# A nanobody interface on a *Priestia* flagellar brake protein

A loop tyrosine is the landmark of this site on the target, a flagellar brake protein from *Priestia*, possibly represented here by a single domain. The binder is a nanobody, numbered sequentially along its chain. All structures come from modelling, and all effects on binding are predictions drawn from those models rather than measurements.

Target sequence: MIKAGMRLTLESGHRESTLQQTYRCKVVEFTEDVIYISYPLNEETQRSAFLLKGTKLLATFIGYNQNVYTFPTEVTGREIKGMPVVKLFYPGDKKLKSIQRRNFSVCRLQ

Starting nanobody: DVQLVESGGGLVQPGGSLRLSCAASESIVGLVMMAWYRQGPGEQRELVAVIFIDDETLYADSVKGRFTISRDNAKNMVYLLMSNLRPEDTAVYYCNRDDSAPWGQGTQVTVSS

In silico complex, binder last:
Amino acid sequence: MIKAGMRLTLESGHRESTLQQTYRCKVVEFTEDVIYISYPLNEETQRSAFLLKGTKLLATFIGYNQNVYTFPTEVTGREIKGMPVVKLFYPGDKKLKSIQRRNFSVCRLQ
Amino acid sequence: DVQLVESGGGLVQPGGSLRLSCAASESIVGLVMMAWYRQGPGEQRELVAVIFIDDETLYADSVKGRFTISRDNAKNMVYLLMSNLRPEDTAVYYCNRDDSAPWGQGTQVTVSS
Repeated sequence: MIKAGMRLTLESGHRESTLQQTYRCKVVEFTEDVIYISYPLNEETQRSAFLLKGTKLLATFIGYNQNVYTFPTEVTGREIKGMPVVKLFYPGDKKLKSIQRRNFSVCRLQ
Repeated sequence: DVQLVESGGGLVQPGGSLRLSCAASESIVGLVMMAWYRQGPGEQRELVAVIFIDDETLYADSVKGRFTISRDNAKNMVYLLMSNLRPEDTAVYYCNRDDSAPWGQGTQVTVSS
């Protein structure tokens, strides 16, 4: 379901906390259990974000069917794949949650 | 508006060493990463080495074990120590940062017998 070139939105921190941060990135490469993403940009500051290994995130993407999917993930490392990339754990398609379009907040992800 | 100036390039024989320097016009302490890139004749610019804010380093496979990236926050400098140089390391070397600053002029490294 996830392919190279797809955009991901990442959320960190507690949902009810003023410390919640939202990032955007692109999938650079995908394997069975690892997503390699471009270095995330903080959507508020428009600057690269440093995400520690072990950081837990909620990832969101729009599938080809225009449905919105979310899944839990974690930063597992950093690597060079022609560019600096971040490694995210992919928990498998069974962990995807579909969000109906009318329940989706576009402003939170833009 | 940060300016990056590369220096330290030159002509060297195979097996030789050089240290490249990157001087930044403002503090590098808060940057998420600093990196060295290179571009050989007729080639695309490629990432060579990265140093992150927590001092973790990453290297392209082609230079791993031969090149070392480092930084000196007090002097506002980033370095690339190149050892055991090969003809294929011939390129213009550039440093850059995580916020899309313009590329500098680079510094030419030529490895030739």

In the starting model, binder Val32, Met33 and Phe52 gather around target Tyr39. CDR2 extends along the target strand from Arg78 to Ile80, and CDR3 approaches target Arg47. Each trial makes substitutions in the baseline, the best design up to that point.

## CDR1 and CDR2 around Tyr39 and Phe50

V32K + F52V, compared with the baseline, produces far looser predicted binding. Binder Val32 ordinarily nestles among target Tyr39, Ser48, Ala49 and Phe50, while Phe52 lies against target Tyr39 and Arg78. The variant cannot be placed reliably. A charge in a largely nonpolar niche and the loss of an aromatic ring are both plausible causes.

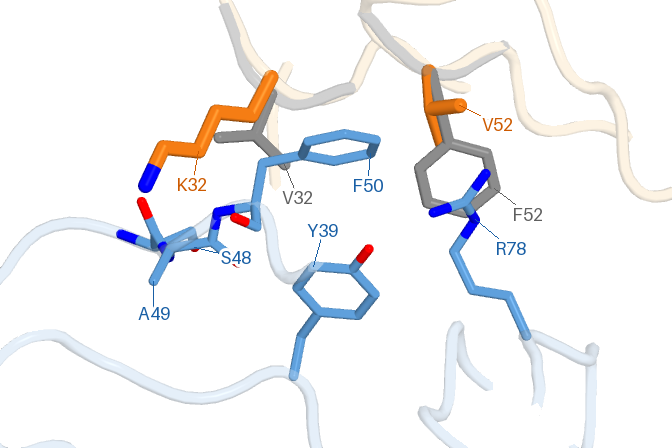
V32K + F52V laid onto the earlier pose near target Tyr39, Phe50 and Arg78, with old side chains gray, new ones orange and target residues blue. Throughout, dashed lines are the polar contacts of just the one model drawn; only those that persist from model to model count as bonds in the text.

For V32W + Y59Q, the computed effect is strongly unfavorable, and the binding geometry becomes uncertain. Binder Tyr59 only grazes target Ile80, so suspicion falls more readily on fitting an indole into the space of a valine, although the pair does not separate the two effects.

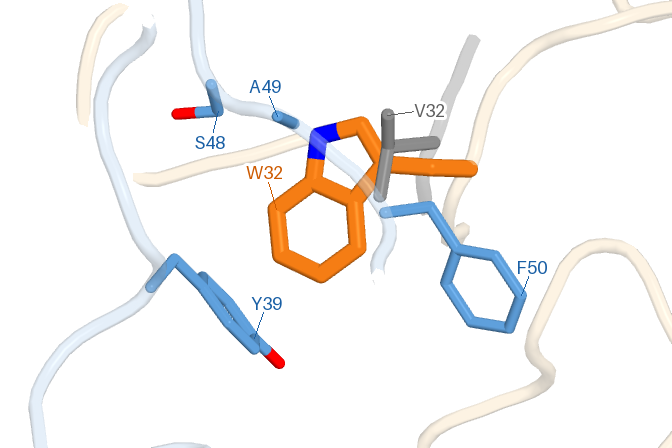
V32W beside target Tyr39, Ser48, Ala49 and Phe50.

Swapping in V32S + D54N is expected to leave a much weaker binder, and no dependable pose emerges. Serine offers less nonpolar surface than valine. Binder Asp54 touches target Phe50 and forms a salt bridge with target Arg78, which neutral asparagine cannot reproduce. Either loss could matter.

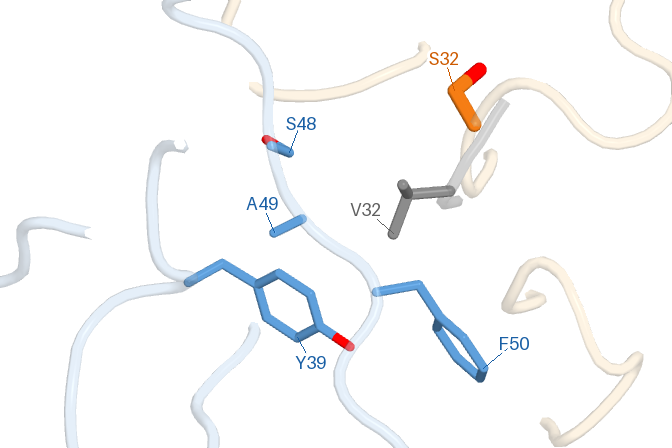
V32S laid onto the earlier pose, with target Tyr39, Ser48, Ala49 and Phe50.

## CDR2 along the Arg78 strand

L58W + R97S is probably looser than the baseline in the predictions. Binder Leu58 rests along target Arg78, Glu79 and Ile80, and binder Arg97 sits near the like charge of target Arg47. Removing that repulsion might seem helpful, but any benefit could be outweighed by the bulk of tryptophan. The variant's placement is too uncertain to tell.

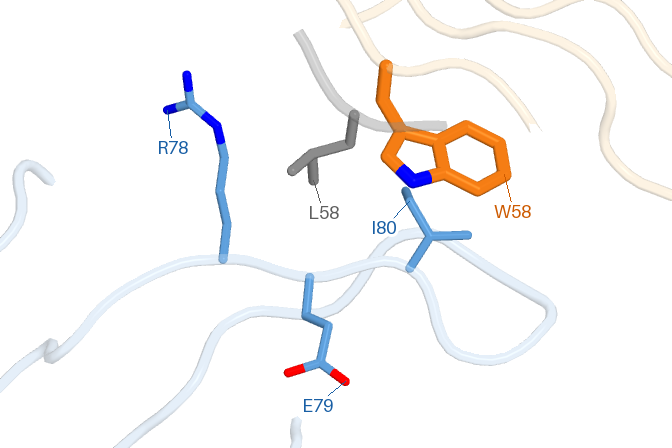
L58W beside target Arg78, Glu79 and Ile80.

F52Y + L58Y gives looser modelled binding than the baseline, with no well-defined pose. One substitution adds a hydroxyl to the ring between target Tyr39 and Arg78, and the other brings a larger side chain to the strand. Crowding, or burying a hydroxyl without a partner, may be responsible.

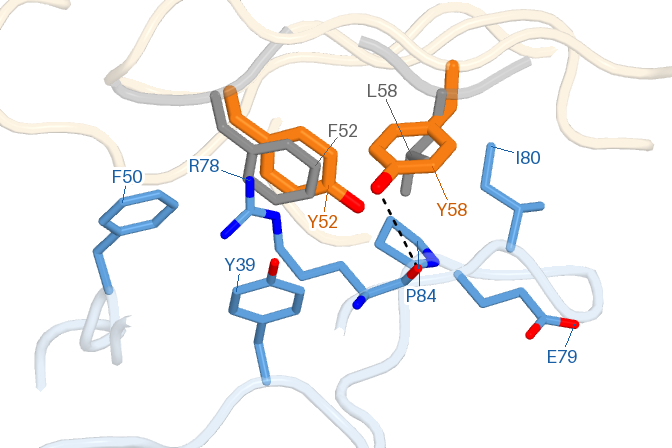
F52Y + L58Y with target Tyr39, Phe50, Arg78, Glu79, Ile80 and Pro84.

The predicted effect of F52R + L58I is highly unfavorable. Arginine replaces an aromatic contact with a positive charge where target Arg78 would presumably repel it, while isoleucine shifts the branch point of the side chain facing the strand. The model does not settle on an arrangement.

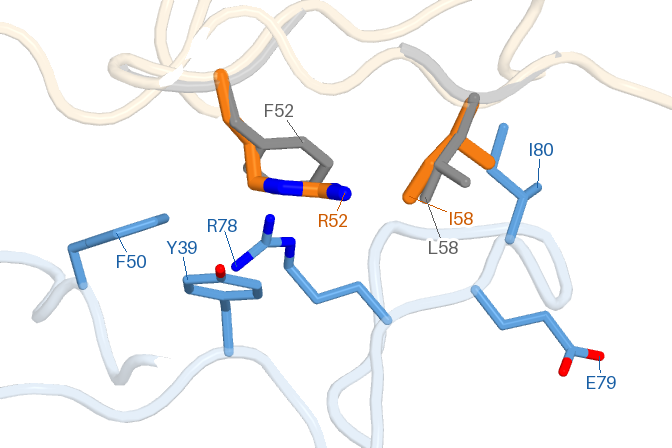
F52R + L58I laid onto the earlier pose near target Tyr39, Phe50, Arg78 and Ile80.

Introducing V32I + L58P should, by the modelling, make a far weaker binder. Isoleucine adds only one carbon to the niche beside target Tyr39, but proline removes a backbone NH and may distort the binder where it meets target Ile80. Without a trustworthy pose, neither can be singled out.

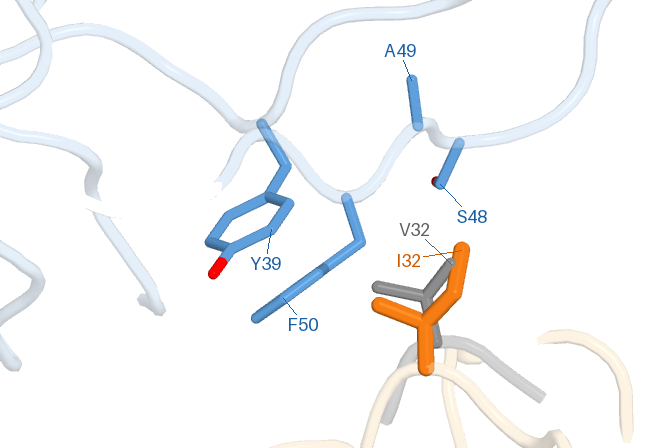
V32I with target Tyr39, Ser48, Ala49 and Phe50.

D54H is likely to bind much more loosely than the baseline, and its position on the target is unresolved. This single substitution shows that the position matters. Histidine is larger than aspartate and, like the asparagine tried earlier, lacks its negative charge, which suggests that the salt bridge to target Arg78 helps anchor CDR2.

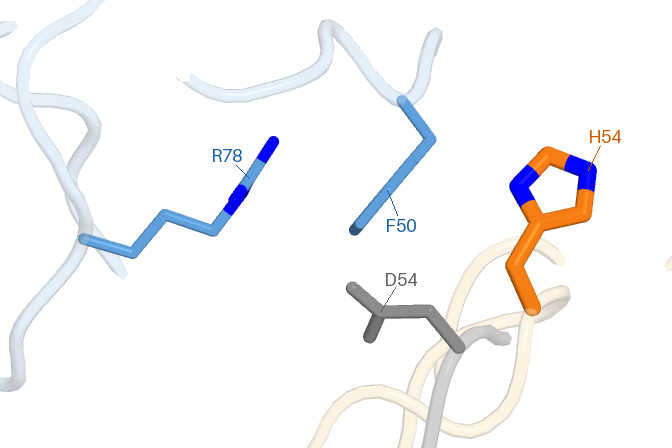
D54H beside target Phe50 and Arg78.

Relative to the baseline, L58I + Y59H produces looser computed binding. Binder Ile58 still meets target Arg78, Glu79 and Ile80, and His59 brushes Ile80 as the tyrosine did, so the contacts do not explain the decline. Because L58I is compatible with a defined pose here, F52R becomes the likelier cause of the earlier, larger loss.

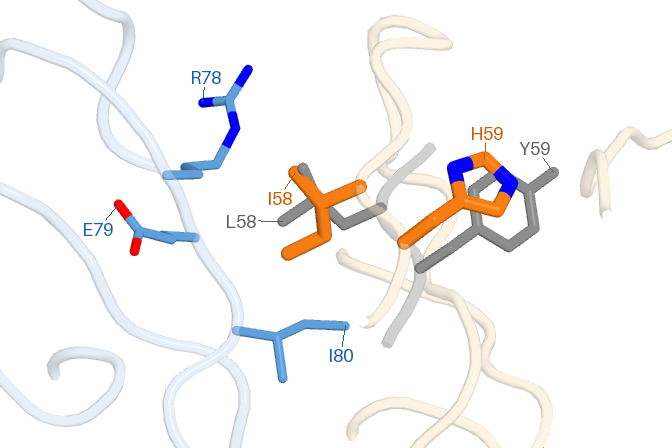
L58I + Y59H along target Arg78, Glu79 and Ile80.

## CDR1 and the surfaces beside Tyr39

For M33S, the modelled effect is severely unfavorable. Binder Met33 spans target Tyr39 and Pro84 with a flexible, nonpolar chain. The serine variant has no reliable pose, plausibly because its short, polar side chain cannot fill that space.

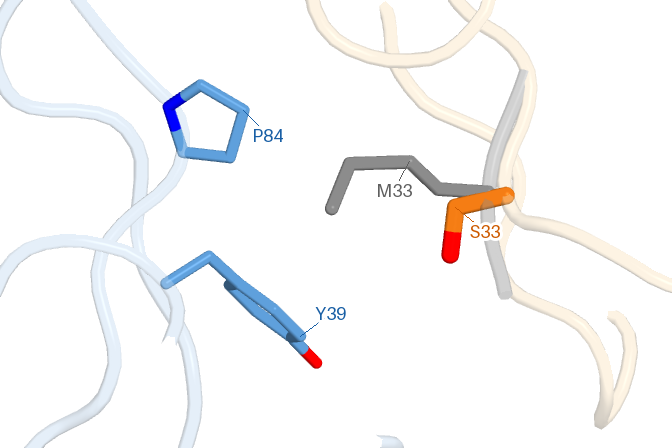
M33S laid onto the earlier pose, with target Tyr39 and Pro84.

Swapping in V32D + V50L is predicted to leave a far weaker binder, again of uncertain placement. Aspartate would have to shed water to enter the niche beside target Tyr39 and Phe50. Leucine may also crowd target Ile80, which binder Val50 already touches.

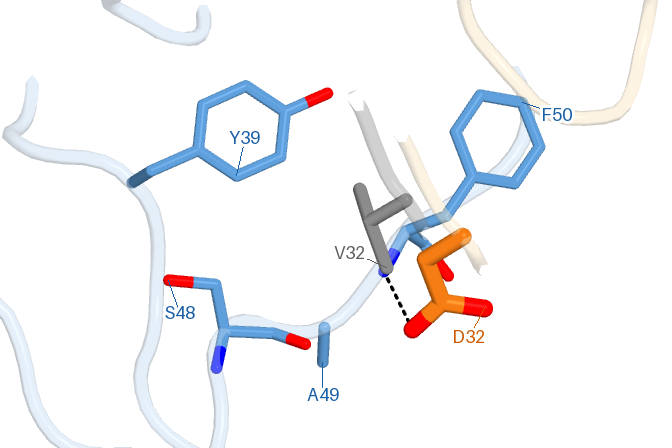
V32D with target Tyr39, Ser48, Ala49 and Phe50.

V32L is probably far looser than the baseline, with no convincing pose in the model. Leucine preserves the nonpolar character of valine and has no accompanying substitution to share the blame. Together with the other variants at this position, it suggests that the niche formed by target Tyr39, Ser48, Ala49 and Phe50 selects for size and shape as well as hydrophobicity.

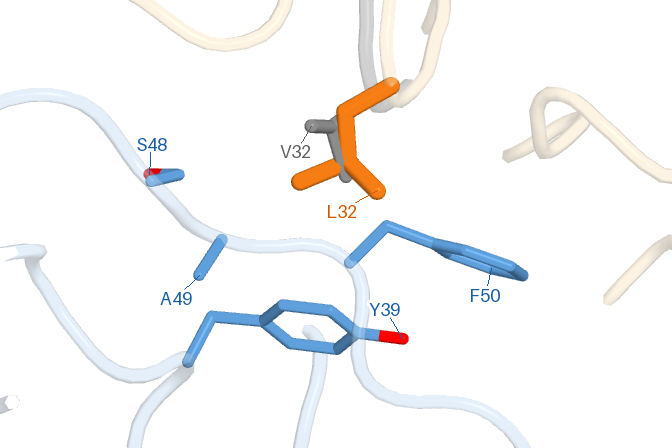
V32L beside target Tyr39, Ser48, Ala49 and Phe50.

## CDR3 and neighboring loop positions

D99Q + A101P, compared with the baseline, produces tighter predicted binding. Binder Asp99 had formed a salt bridge with target Arg47, whereas Gln99 lies against target Pro84. Binder Asp98 also loses its packing against target Ser48. Position 101 makes no stable target contact before or after, though proline may stiffen the loop. The gain could come from either substitution, and both enter the baseline.

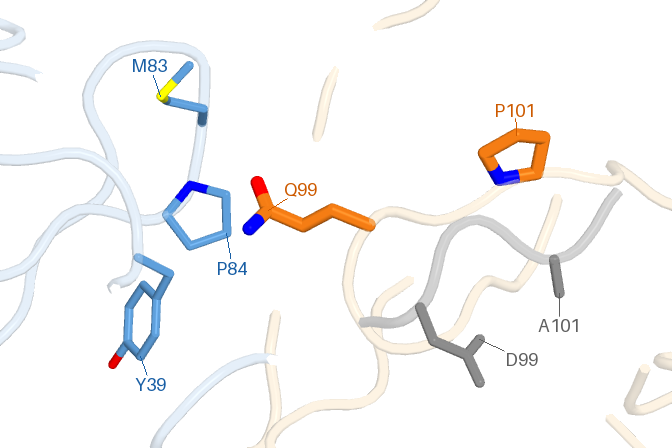
D99Q + A101P near target Tyr39, Met83 and Pro84, with the old binder laid onto the new pose.

The computed effect of I53L + L58F is strongly unfavorable. Binder Leu53 keeps the isoleucine's contact with target Phe50, and Phe58 keeps the leucine's contacts with target Arg78, Glu79 and Ile80. The unchanged partners leave the loss unexplained, although every variant that replaces Leu58 has fared worse. The baseline stands.

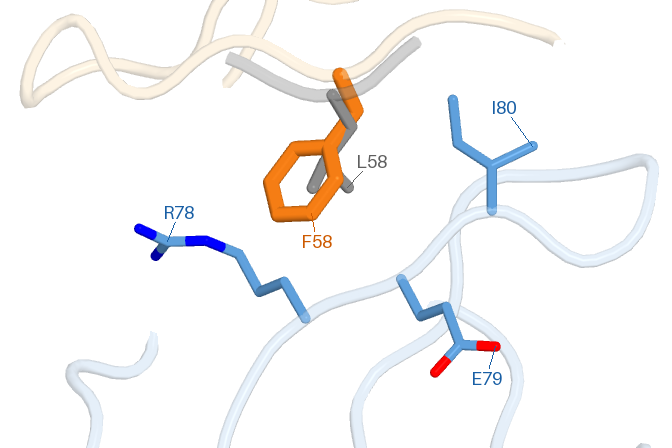
L58F against target Arg78, Glu79 and Ile80.

Introducing I53R is expected to make a stronger binder. Like isoleucine, binder Arg53 lies against target Phe50, and binder Asp98 regains its packing against target Ser48. Arginine can meet an aromatic ring with its aliphatic stem or through a cation–π interaction, either of which might suit this position. The substitution is carried forward.

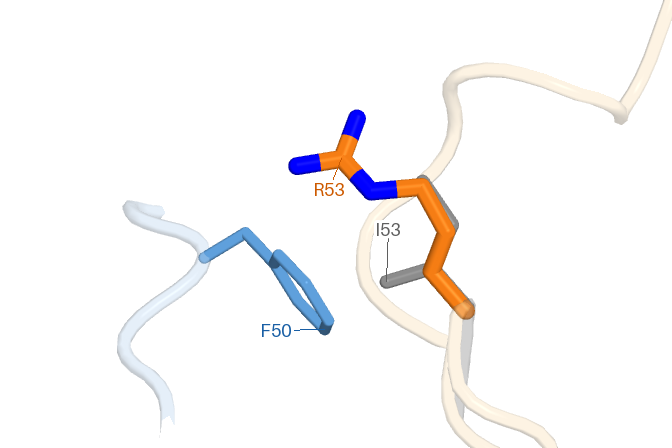
I53R beside target Phe50.

L31A + S100E is probably tighter than the baseline in the predictions. Binder Ser100 had no lasting contact with the target, but Glu100 forms a salt bridge with target Arg47, restoring the charge pairing once supplied by Asp99. Binder position 31 has no stable contact in either form, and Asp98 again loses its packing against target Ser48. The salt bridge is the natural explanation, though an indirect effect of Ala31 cannot be excluded. Both substitutions join the baseline.

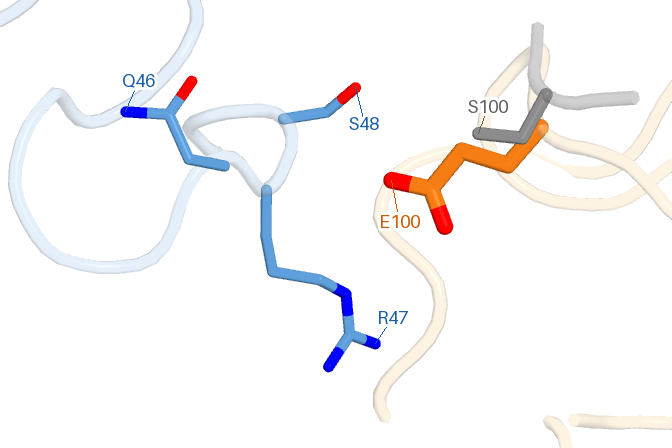
S100E near target Gln46, Arg47 and Ser48.

Against this baseline, M33F + Q99E produces looser modelled binding. Binder Phe33 retains the methionine's contacts with target Tyr39 and Pro84, but Glu99 only skims target Met83 and Pro84, where glutamine sat firmly against the proline. A charge may suit this nonpolar patch poorly, or the rigid ring may fit less well than methionine. Binder Asp98 returns to target Ser48, so that contact does not track improvement. Neither substitution is kept.

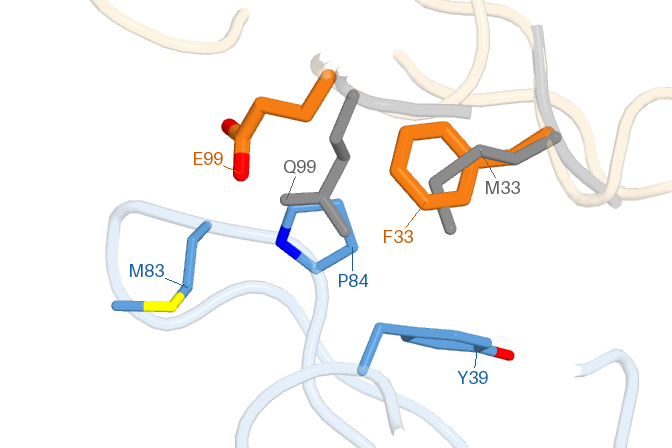
M33F + Q99E with target Tyr39, Met83 and Pro84.

## The interface as a whole

The best design carries L31A + I53R + D99Q + S100E + A101P. It is predicted to bind far better than the starting nanobody, through a confidently modelled interface.

Final nanobody: DVQLVESGGGLVQPGGSLRLSCAASESIVGAVMMAWYRQGPGEQRELVAVIFRDDETLYADSVKGRFTISRDNAKNMVYLLMSNLRPEDTAVYYCNRDQEPPWGQGTQVTVSS

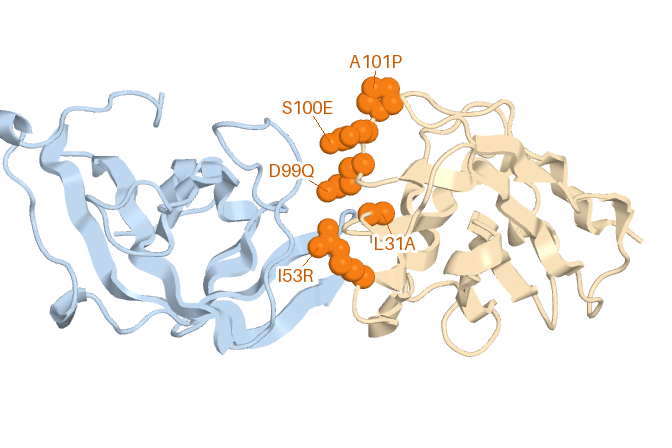
The final complex, with the target pale blue, the binder pale orange and side chains that differ from the start as orange spheres.

The predictions favor a closely fitted nonpolar core around target Tyr39: a small, branched valine at binder position 32, a flexible methionine at 33 and an aromatic phenylalanine at 52. Binder Leu58 follows the target strand, while Val50 and framework Leu47 help cover target Ile80. The evidence is most direct for Val32 and Met33, since positions 50, 52 and 58 change only in pairs and Leu47 is untested.

Around this core, the models favor acids facing the target's arginines, with binder Asp54 and Glu56 at Arg78 and binder Glu100 at Arg47. They also favor arginine at binder position 53 against target Phe50 and, alongside Pro101, neutral glutamine at 99 against target Pro84. The changes to avoid, on these predictions, are resizing or charging the core side chains, shortening Met33 and removing the acid at position 54. Even a substitution as conservative as V32L can be costly.